# Nanobody mutations at the interface with a gamma-butyrobetaine hydroxylase-like domain

The target was a gamma-butyrobetaine hydroxylase-like N-terminal domain-containing protein from Planctomycetota.

Target sequence: MPTADPTDIFEASPSELGITWKDGHRSVYSLHHLRISCPCATCNDLRGKYGPLVINRDTIRLKGVEPTGRYALQLLWNDGHQTGIYAWEFLREICSCPECAKKGAAKS

Starting nanobody (VHH), numbered sequentially along the chain: EVKLVESGGGLVQPGGSLRLSCAASGSSISPYRMGWYRQTPGKQRDLVADIRLLDTTNYGDSVKGRFTISRDNTKNTVYLQMNSLKPEDTAVYYCYGVDLYNNKYWGQGTQVTVSS

The predicted pose of the binder on its target:
């Protein structure tokens, strides 16, 4: 079982957020991927009504990141959206690297 | 155990400058937020400045435009450049840090005195 214990959060590129984990894994997320994956109630409702979120890949950026409690990260977006609380376990699940994408596809 | 080590305080004339530094050590978990508070006798500690992930900065109203916070590439050392110092800036300046798990850490404090 991969652990979801972060040791660092960094800017991997202007459009990518990185996380290193205690087990040595390194995740790199496009900001677009993070934004369309927002787990908040508003975003879930929009996906249910209108399908996948439409977010401009070229312009979406973070205004900030804030650990929330001991278990999650709040992402503050330049489109004004700030209600997304991303549990560390959720962030680990949505890692899109080839190894993690393979495990997620098999898991359902 | 996380340890915050401050340096750079001292006595300076009004209009002068000082640079404070604070180094974090003792943990493999990166500090996500580091900065300074200051305290004068009889008052609560007030935010001076902090720097967070993605180099987002925040300043207290009374120091904005005069003080600049920055961080080295390792994220373990922060600096406070204090320009145009006034007698009202006289205080003990405490480094503080917050890690990714929201544990908070304080330095021992360093005295800054602005006087003729």

All structures and binding effects described here were predicted by computation, and none was measured.

## The CDR loops and the target strands

The first candidate changed binder Leu54 to Asn in CDR2 and Tyr101 to Met in CDR3, giving a large predicted loss against the starting nanobody. Leu54 had lain lightly against target Glu11, Leu17, Leu62 and Val65, while Tyr101 had rested on target Pro6 and hydrogen-bonded to its backbone. The candidate could not be placed reliably on the target. Losing a nonpolar side chain, a hydrogen-bonding ring or both may have been responsible.

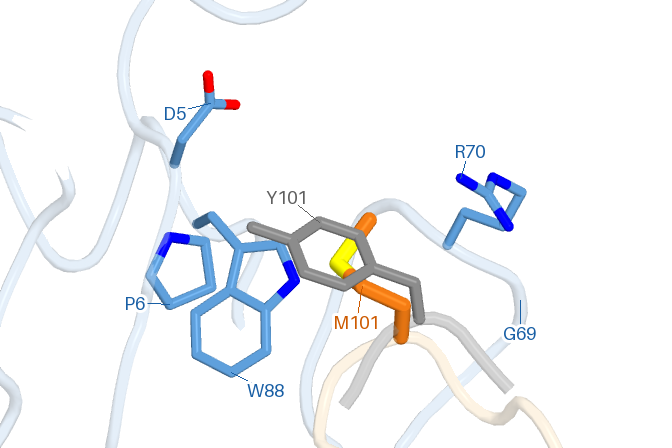
Binder Tyr101 to Met is shown with the old side chain in gray, the new one in orange, and target residues including Pro6, Arg70 and Trp88 in blue. Here and below, any dashes link polar atoms that lie close in one sampled model; the description keeps to bonds found in a majority of the models.

Ser30 to Thr and Tyr32 to Phe in CDR1, with Arg52 to Asn in CDR2, produced a predicted loss. In the parent sequence, Ser30 hydrogen-bonded to target Thr7 and Asp8, Tyr32 lay against target Pro67, and Arg52 formed a salt bridge with target Glu66. The candidate docked differently: Thr30 grazed Glu66, Phe32 met target Ile9, Phe10 and Val65, and Asn52 bonded to Asp8 and the Thr7 backbone. These new contacts apparently did not make up for the old ones.

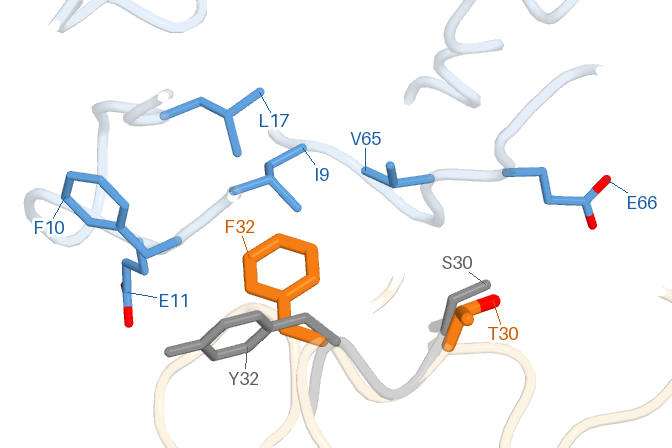
Binder Tyr32 to Phe and Ser30 to Thr are shown near target Ile9, Phe10, Val65 and Glu66, with the old binder laid onto the new pose.

Pro31 to Tyr, alone in CDR1, caused a large predicted loss. Pro31 had made no stable contact with the target, and the candidate had no dependable binding mode, so contacts did not explain the result. The loop may have accommodated an aromatic ring poorly here.

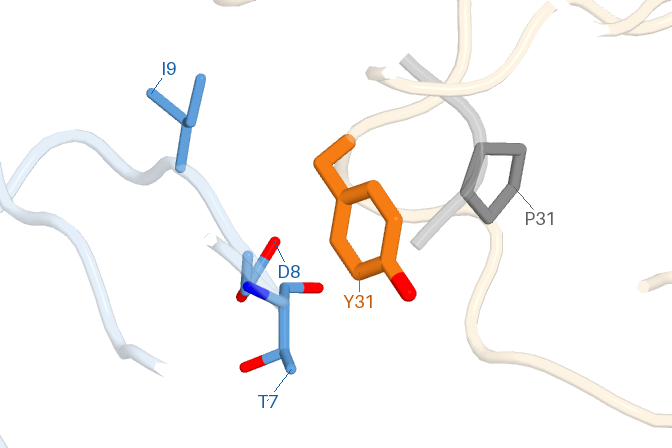
Binder Pro31 to Tyr is shown near target Thr7, Asp8 and Ile9, with the candidate laid onto the earlier pose.

Combining Tyr32 to Arg in CDR1 with Leu100 to Ala and Tyr101 to Asp in CDR3 led to a large predicted loss. The original side chains had covered target Pro67 and the stretch from Pro6 to Ile9, and no reliable complex emerged without them. Charged or small replacements probably matched the prolines and isoleucine poorly, although their separate effects were unresolved.

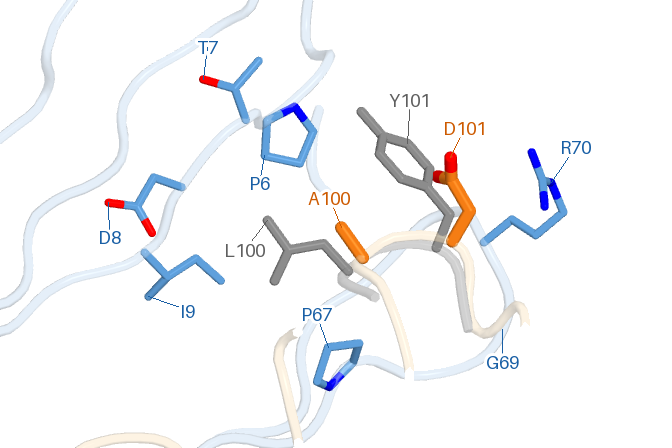
Binder Leu100 to Ala and Tyr101 to Asp are superposed on the earlier pose, beside target Pro6 through Ile9, Pro67 and Arg70.

Ser30 to Tyr in CDR1 and Leu54 to Arg in CDR2 together brought a large predicted loss. Ser30 had fitted closely against target Thr7 and Asp8, and Leu54 had bordered a mostly nonpolar patch. The new placement was too uncertain to assign contacts, but crowding at position 30 and charge at position 54 were both plausible causes.

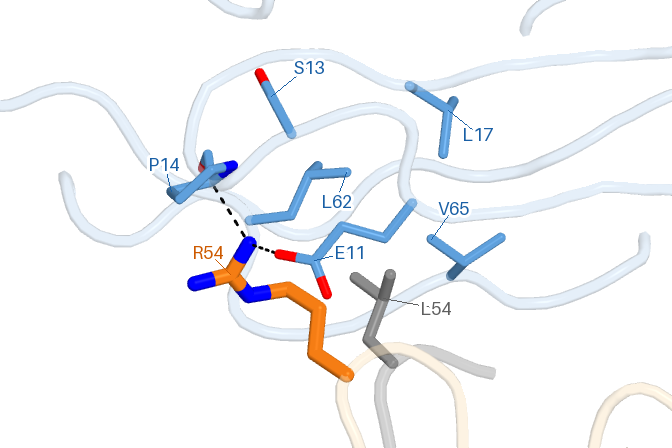
Binder Leu54 to Arg is shown near target Glu11, Leu17, Leu62 and Val65.

## CDR1 and CDR3 around target Pro6 to Ile9

The single CDR1 mutation Arg33 to Leu gave a predicted gain and entered the parent sequence. Neither side chain contacted the target consistently, so direct contacts offered no explanation. An indirect effect on the binder's loops or charge was possible.

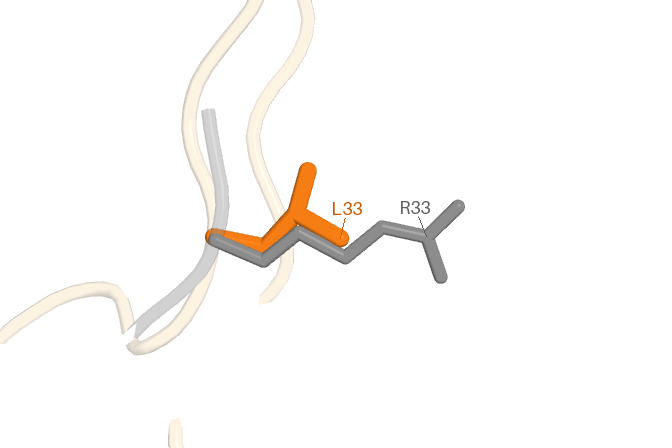
Binder Arg33 to Leu is shown with no target residue close enough to draw.

On this background, Pro31 to Tyr with Leu33 to Ser, both in CDR1, resulted in a large predicted loss. Unlike the proline, Tyr31 pressed against target Thr7 and Asp8, while position 33 still had no stable partner. However, binder Ser30 lost its backbone hydrogen bond to Thr7 and its packing against Asp8, and binder Tyr32 left target Pro67. The ring seemed to gain contacts at its neighbors' expense, though Ser33 may also have contributed.

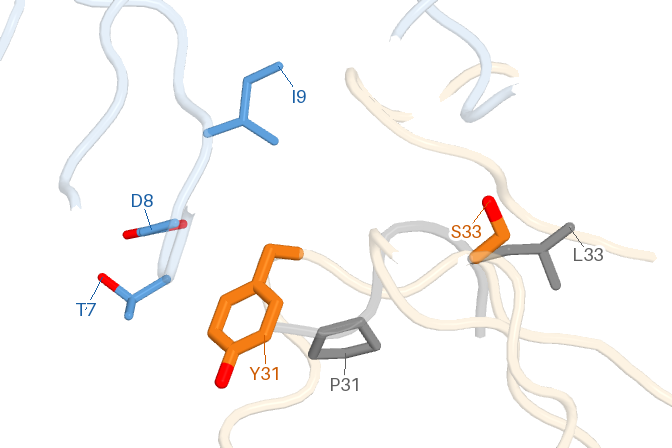
Binder Pro31 to Tyr and Leu33 to Ser are shown with target Thr7, Asp8 and Ile9.

Ile29 to Val in CDR1 and Leu100 to Ile in CDR3 left predicted binding essentially unchanged, and the pair was not retained. Ile29 had brushed target Pro6 and Thr7, whereas Val29 brushed only Thr7. Ile100 kept the leucine's contacts with target Pro6, Thr7 and Ile9, but not Asp8. Both exchanges preserved aliphatic character, consistent with the neutral result.

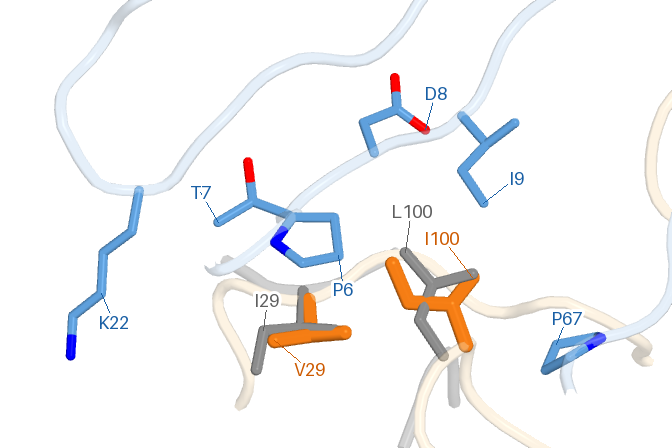
Binder Leu100 to Ile and Ile29 to Val appear beside target Pro6 through Ile9, Lys22 and Pro67.

The next candidate paired Ser30 to Gly in CDR1 with Asn103 to Asp in CDR3, yielding a predicted gain, and both mutations were carried forward. Asp103 turned a hydrogen bond with target Arg70 into a salt bridge. Gly30 traded the serine's bonds to target Thr7 and Asp8 for a backbone hydrogen bond with Pro6.

Nearby, binder Leu100 exchanged Thr7 and Asp8 for target Trp88, Tyr101 bonded to target Asp5, Asn102 settled against target Pro67, and Leu54 drew away from target Leu62. Charge pairing and glycine's backbone freedom could each have helped, but neither was tested alone.

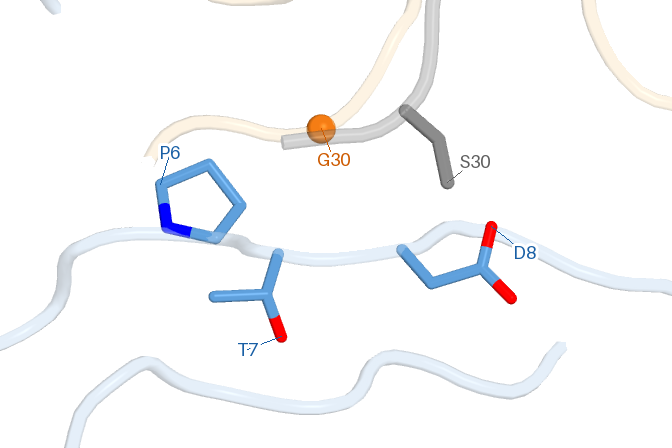
Binder Ser30 to Gly is shown with target Pro6, Thr7 and Asp8.

Ser28 to Asp in CDR1, Thr56 to Ile in CDR2 and Leu100 to Ile in CDR3 produced a predicted gain, and all joined the parent sequence. Position 28 remained peripheral, keeping only a light contact with target Thr7, and Ile56 just reached target Lys63 and Gly64. Ile100 gave up target Trp88 but lay along the whole stretch from Pro6 to Ile9, suggesting a good fit for its branched shape.

The Gly30 backbone bond moved from Pro6 to Thr7, binder Ile29 closed against Thr7, and Tyr32 gained contact with target Glu66. The recently acquired contacts of Tyr101 with Asp5 and Asn102 with Pro67 disappeared.

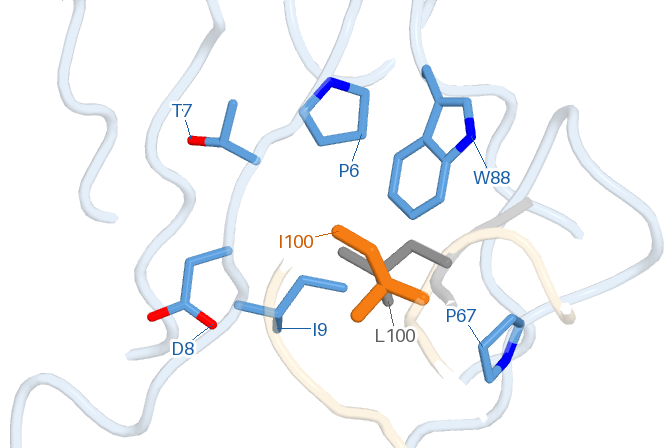
Binder Leu100 to Ile is shown among target Pro6 through Ile9, Pro67 and Trp88.

Changing Pro31 to His in CDR1 and Ile100 to Phe in CDR3 caused a large predicted loss. His31 hydrogen-bonded to and leaned on target Asp8, which the proline had only grazed, and Phe100 added target Trp88 to the isoleucine's contacts. Yet binder framework residue Lys75 lost its salt bridge to Asp8 and its hydrogen bond to the target Ile9 backbone. The larger rings may have displaced framework contacts worth more than those they added.

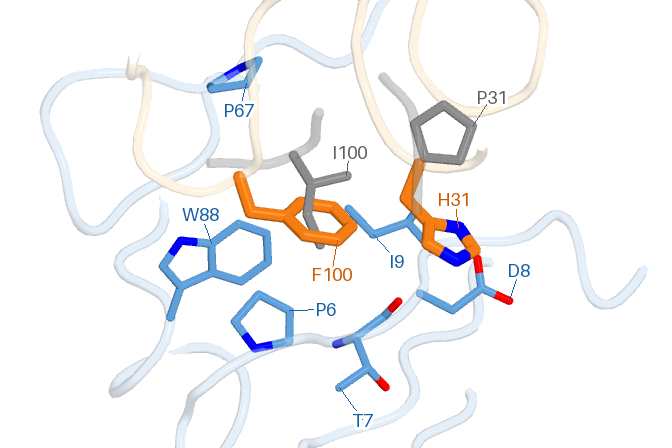
Binder Ile100 to Phe and Pro31 to His appear with target Pro6 through Ile9, Pro67 and Trp88.

## Contacts along target Leu62 to Arg70

Leu54 to Asn in CDR2, together with Asn102 to Ile in CDR3, gave a large predicted loss. In the parent sequence, Leu54 nestled against target Leu62 and Val65, and Asn102 hydrogen-bonded to the backbone of target Gly69. No trustworthy pose was obtained for the candidate. An amide facing a hydrophobic patch and a hydrocarbon facing a polar backbone could both have been mismatches.

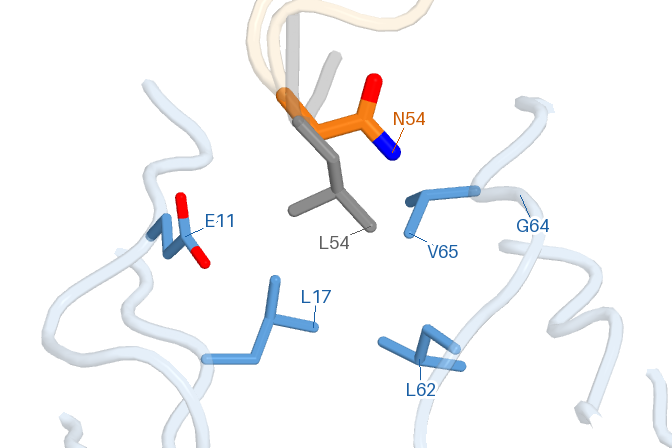
Binder Leu54 to Asn is superposed on the earlier pose, near target Leu17, Leu62 and Val65.

With Tyr32 to Lys in CDR1, plus Tyr101 to Leu and Asp103 to Asn in CDR3, the predicted loss was large. Tyr32 had rested on target Glu66 and Pro67, whereas Lys32 formed a salt bridge with target Asp8. Leu101 still touched target Arg70 but lacked the tyrosine's hold on target Pro6, and Asn103 reduced the Arg70 salt bridge to a hydrogen bond. Binder Gly30 and Lys75 also lost their bonds to the target, perhaps because Lys32 competed for Asp8.

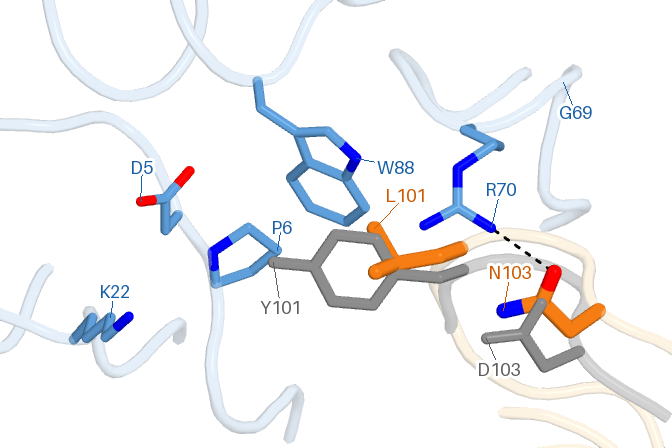
Binder Tyr101 to Leu and Asp103 to Asn are shown near target Pro6, Gly69 and Arg70.

## Around target Pro6, Thr7 and Asp8

Asp28 to Gly and Pro31 to Leu, both in CDR1, made no appreciable difference to predicted binding and were not kept. Position 28 still skimmed target Thr7, and Leu31 lacked the proline's faint contact with target Asp8. At target Glu66, a salt bridge from binder Arg52 replaced packing by Tyr32. Proline therefore appeared dispensable at position 31, at least alongside Gly28.

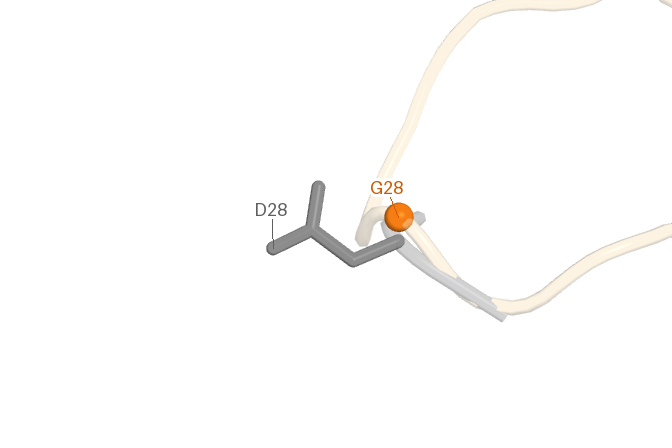
Binder Asp28 to Gly is shown without target residues, as none lies near enough.

Reverting Ile100 to Leu in CDR3, with no other mutation, led to a predicted loss. Leucine kept contact with target Asp8 and Ile9 but no longer covered Pro6 and Thr7. This isolated a preference for isoleucine on this background, probably because branching nearer the backbone fitted that stretch more closely.

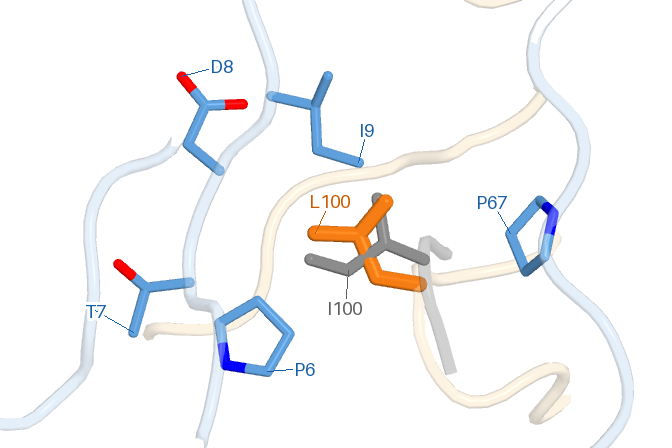
Binder Ile100 to Leu appears beside target Pro6 through Ile9 and Pro67.

The CDR1 pair Asp28 to Lys and Gly30 to Pro incurred a large predicted loss. Lys28, like the aspartate, only skimmed target Thr7. Pro30 sat against target Asp8, but the glycine's backbone bond to Thr7 vanished, as did the packing of binder Ile29 against Thr7 and Leu54 against target Val65. Proline's rigid backbone and missing amide hydrogen offered a likely reason, although the charge reversal could not be excluded.

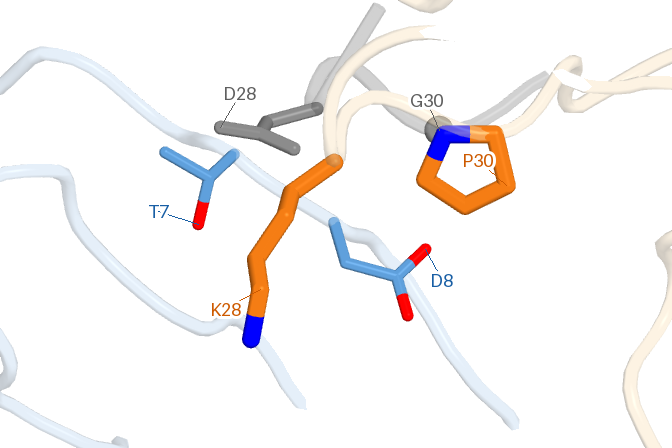
Binder Gly30 to Pro and Asp28 to Lys are shown with target Thr7 and Asp8.

Ile56 to Glu in CDR2 with Tyr101 to Gly in CDR3 resulted in a large predicted loss. Position 56 stayed at the margin, near target Lys63. Tyr101 had both packed against and hydrogen-bonded to target Pro6 and Arg70, whereas Gly101 made only glancing contact with Gly69 and Arg70. Removal of the ring was the likelier cause, though it was not isolated.

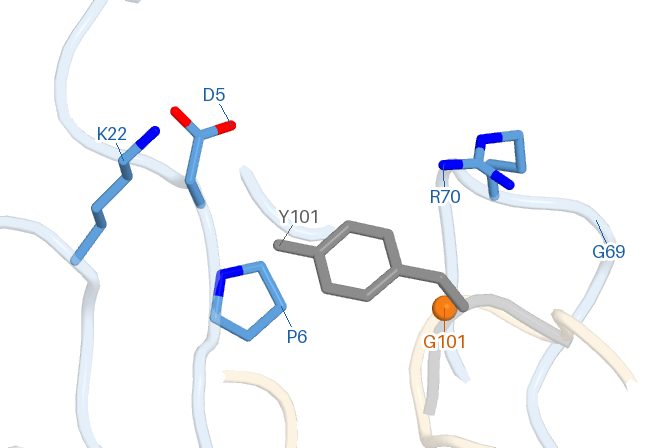
Binder Tyr101 to Gly is shown near target Asp5, Pro6, Gly69 and Arg70.

## The interface as a whole

The best design carried Ser28 to Asp, Ser30 to Gly, Arg33 to Leu, Thr56 to Ile, Leu100 to Ile and Asn103 to Asp. It showed a large predicted gain over the starting nanobody, with a confidently modelled interface.

Final sequence: EVKLVESGGGLVQPGGSLRLSCAASGSDIGPYLMGWYRQTPGKQRDLVADIRLLDITNYGDSVKGRFTISRDNTKNTVYLQMNSLKPEDTAVYYCYGVDIYNDKYWGQGTQVTVSS

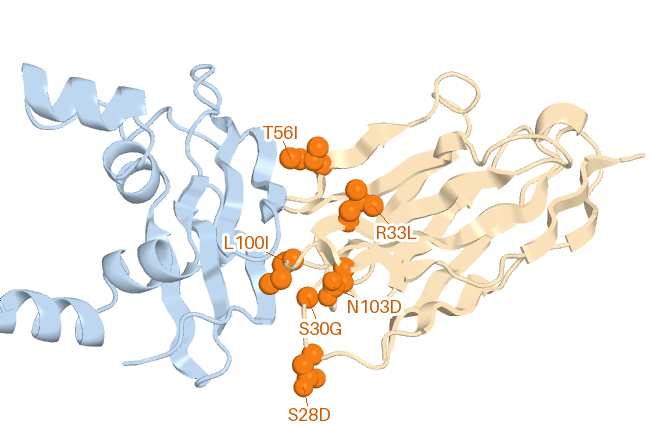
The whole final complex is shown with the target in pale blue, the binder in pale orange, and side chains that differ from the start as orange spheres.

The predictions favored a binder that held target Pro6 to Ile9 with isoleucine at position 100, a small residue at 30 able to form a backbone hydrogen bond, and framework Lys75 paired with Asp8. Along target Leu62 to Arg70, the favored design placed leucines at 53 and 54 against nonpolar residues, Tyr32 over Pro67, Asn102 at the Gly69 backbone and an acidic residue at 103 opposite Arg70. Binder Tyr101 bridged the two segments. Leucine was preferred to arginine at 33 despite making no stable contact. Leu53 and Lys75 were never mutated, and most other assignments rested on combined mutations.

The predictions disfavored aromatic rings at binder position 31, along with candidates that put proline or tyrosine at 30, placed polar or charged residues at 54, or replaced Tyr32 or Tyr101. New contacts with target Asp8, Glu66 or Trp88 brought no predicted gain when the backbone bond at position 30 or the Lys75 contacts were lost in exchange.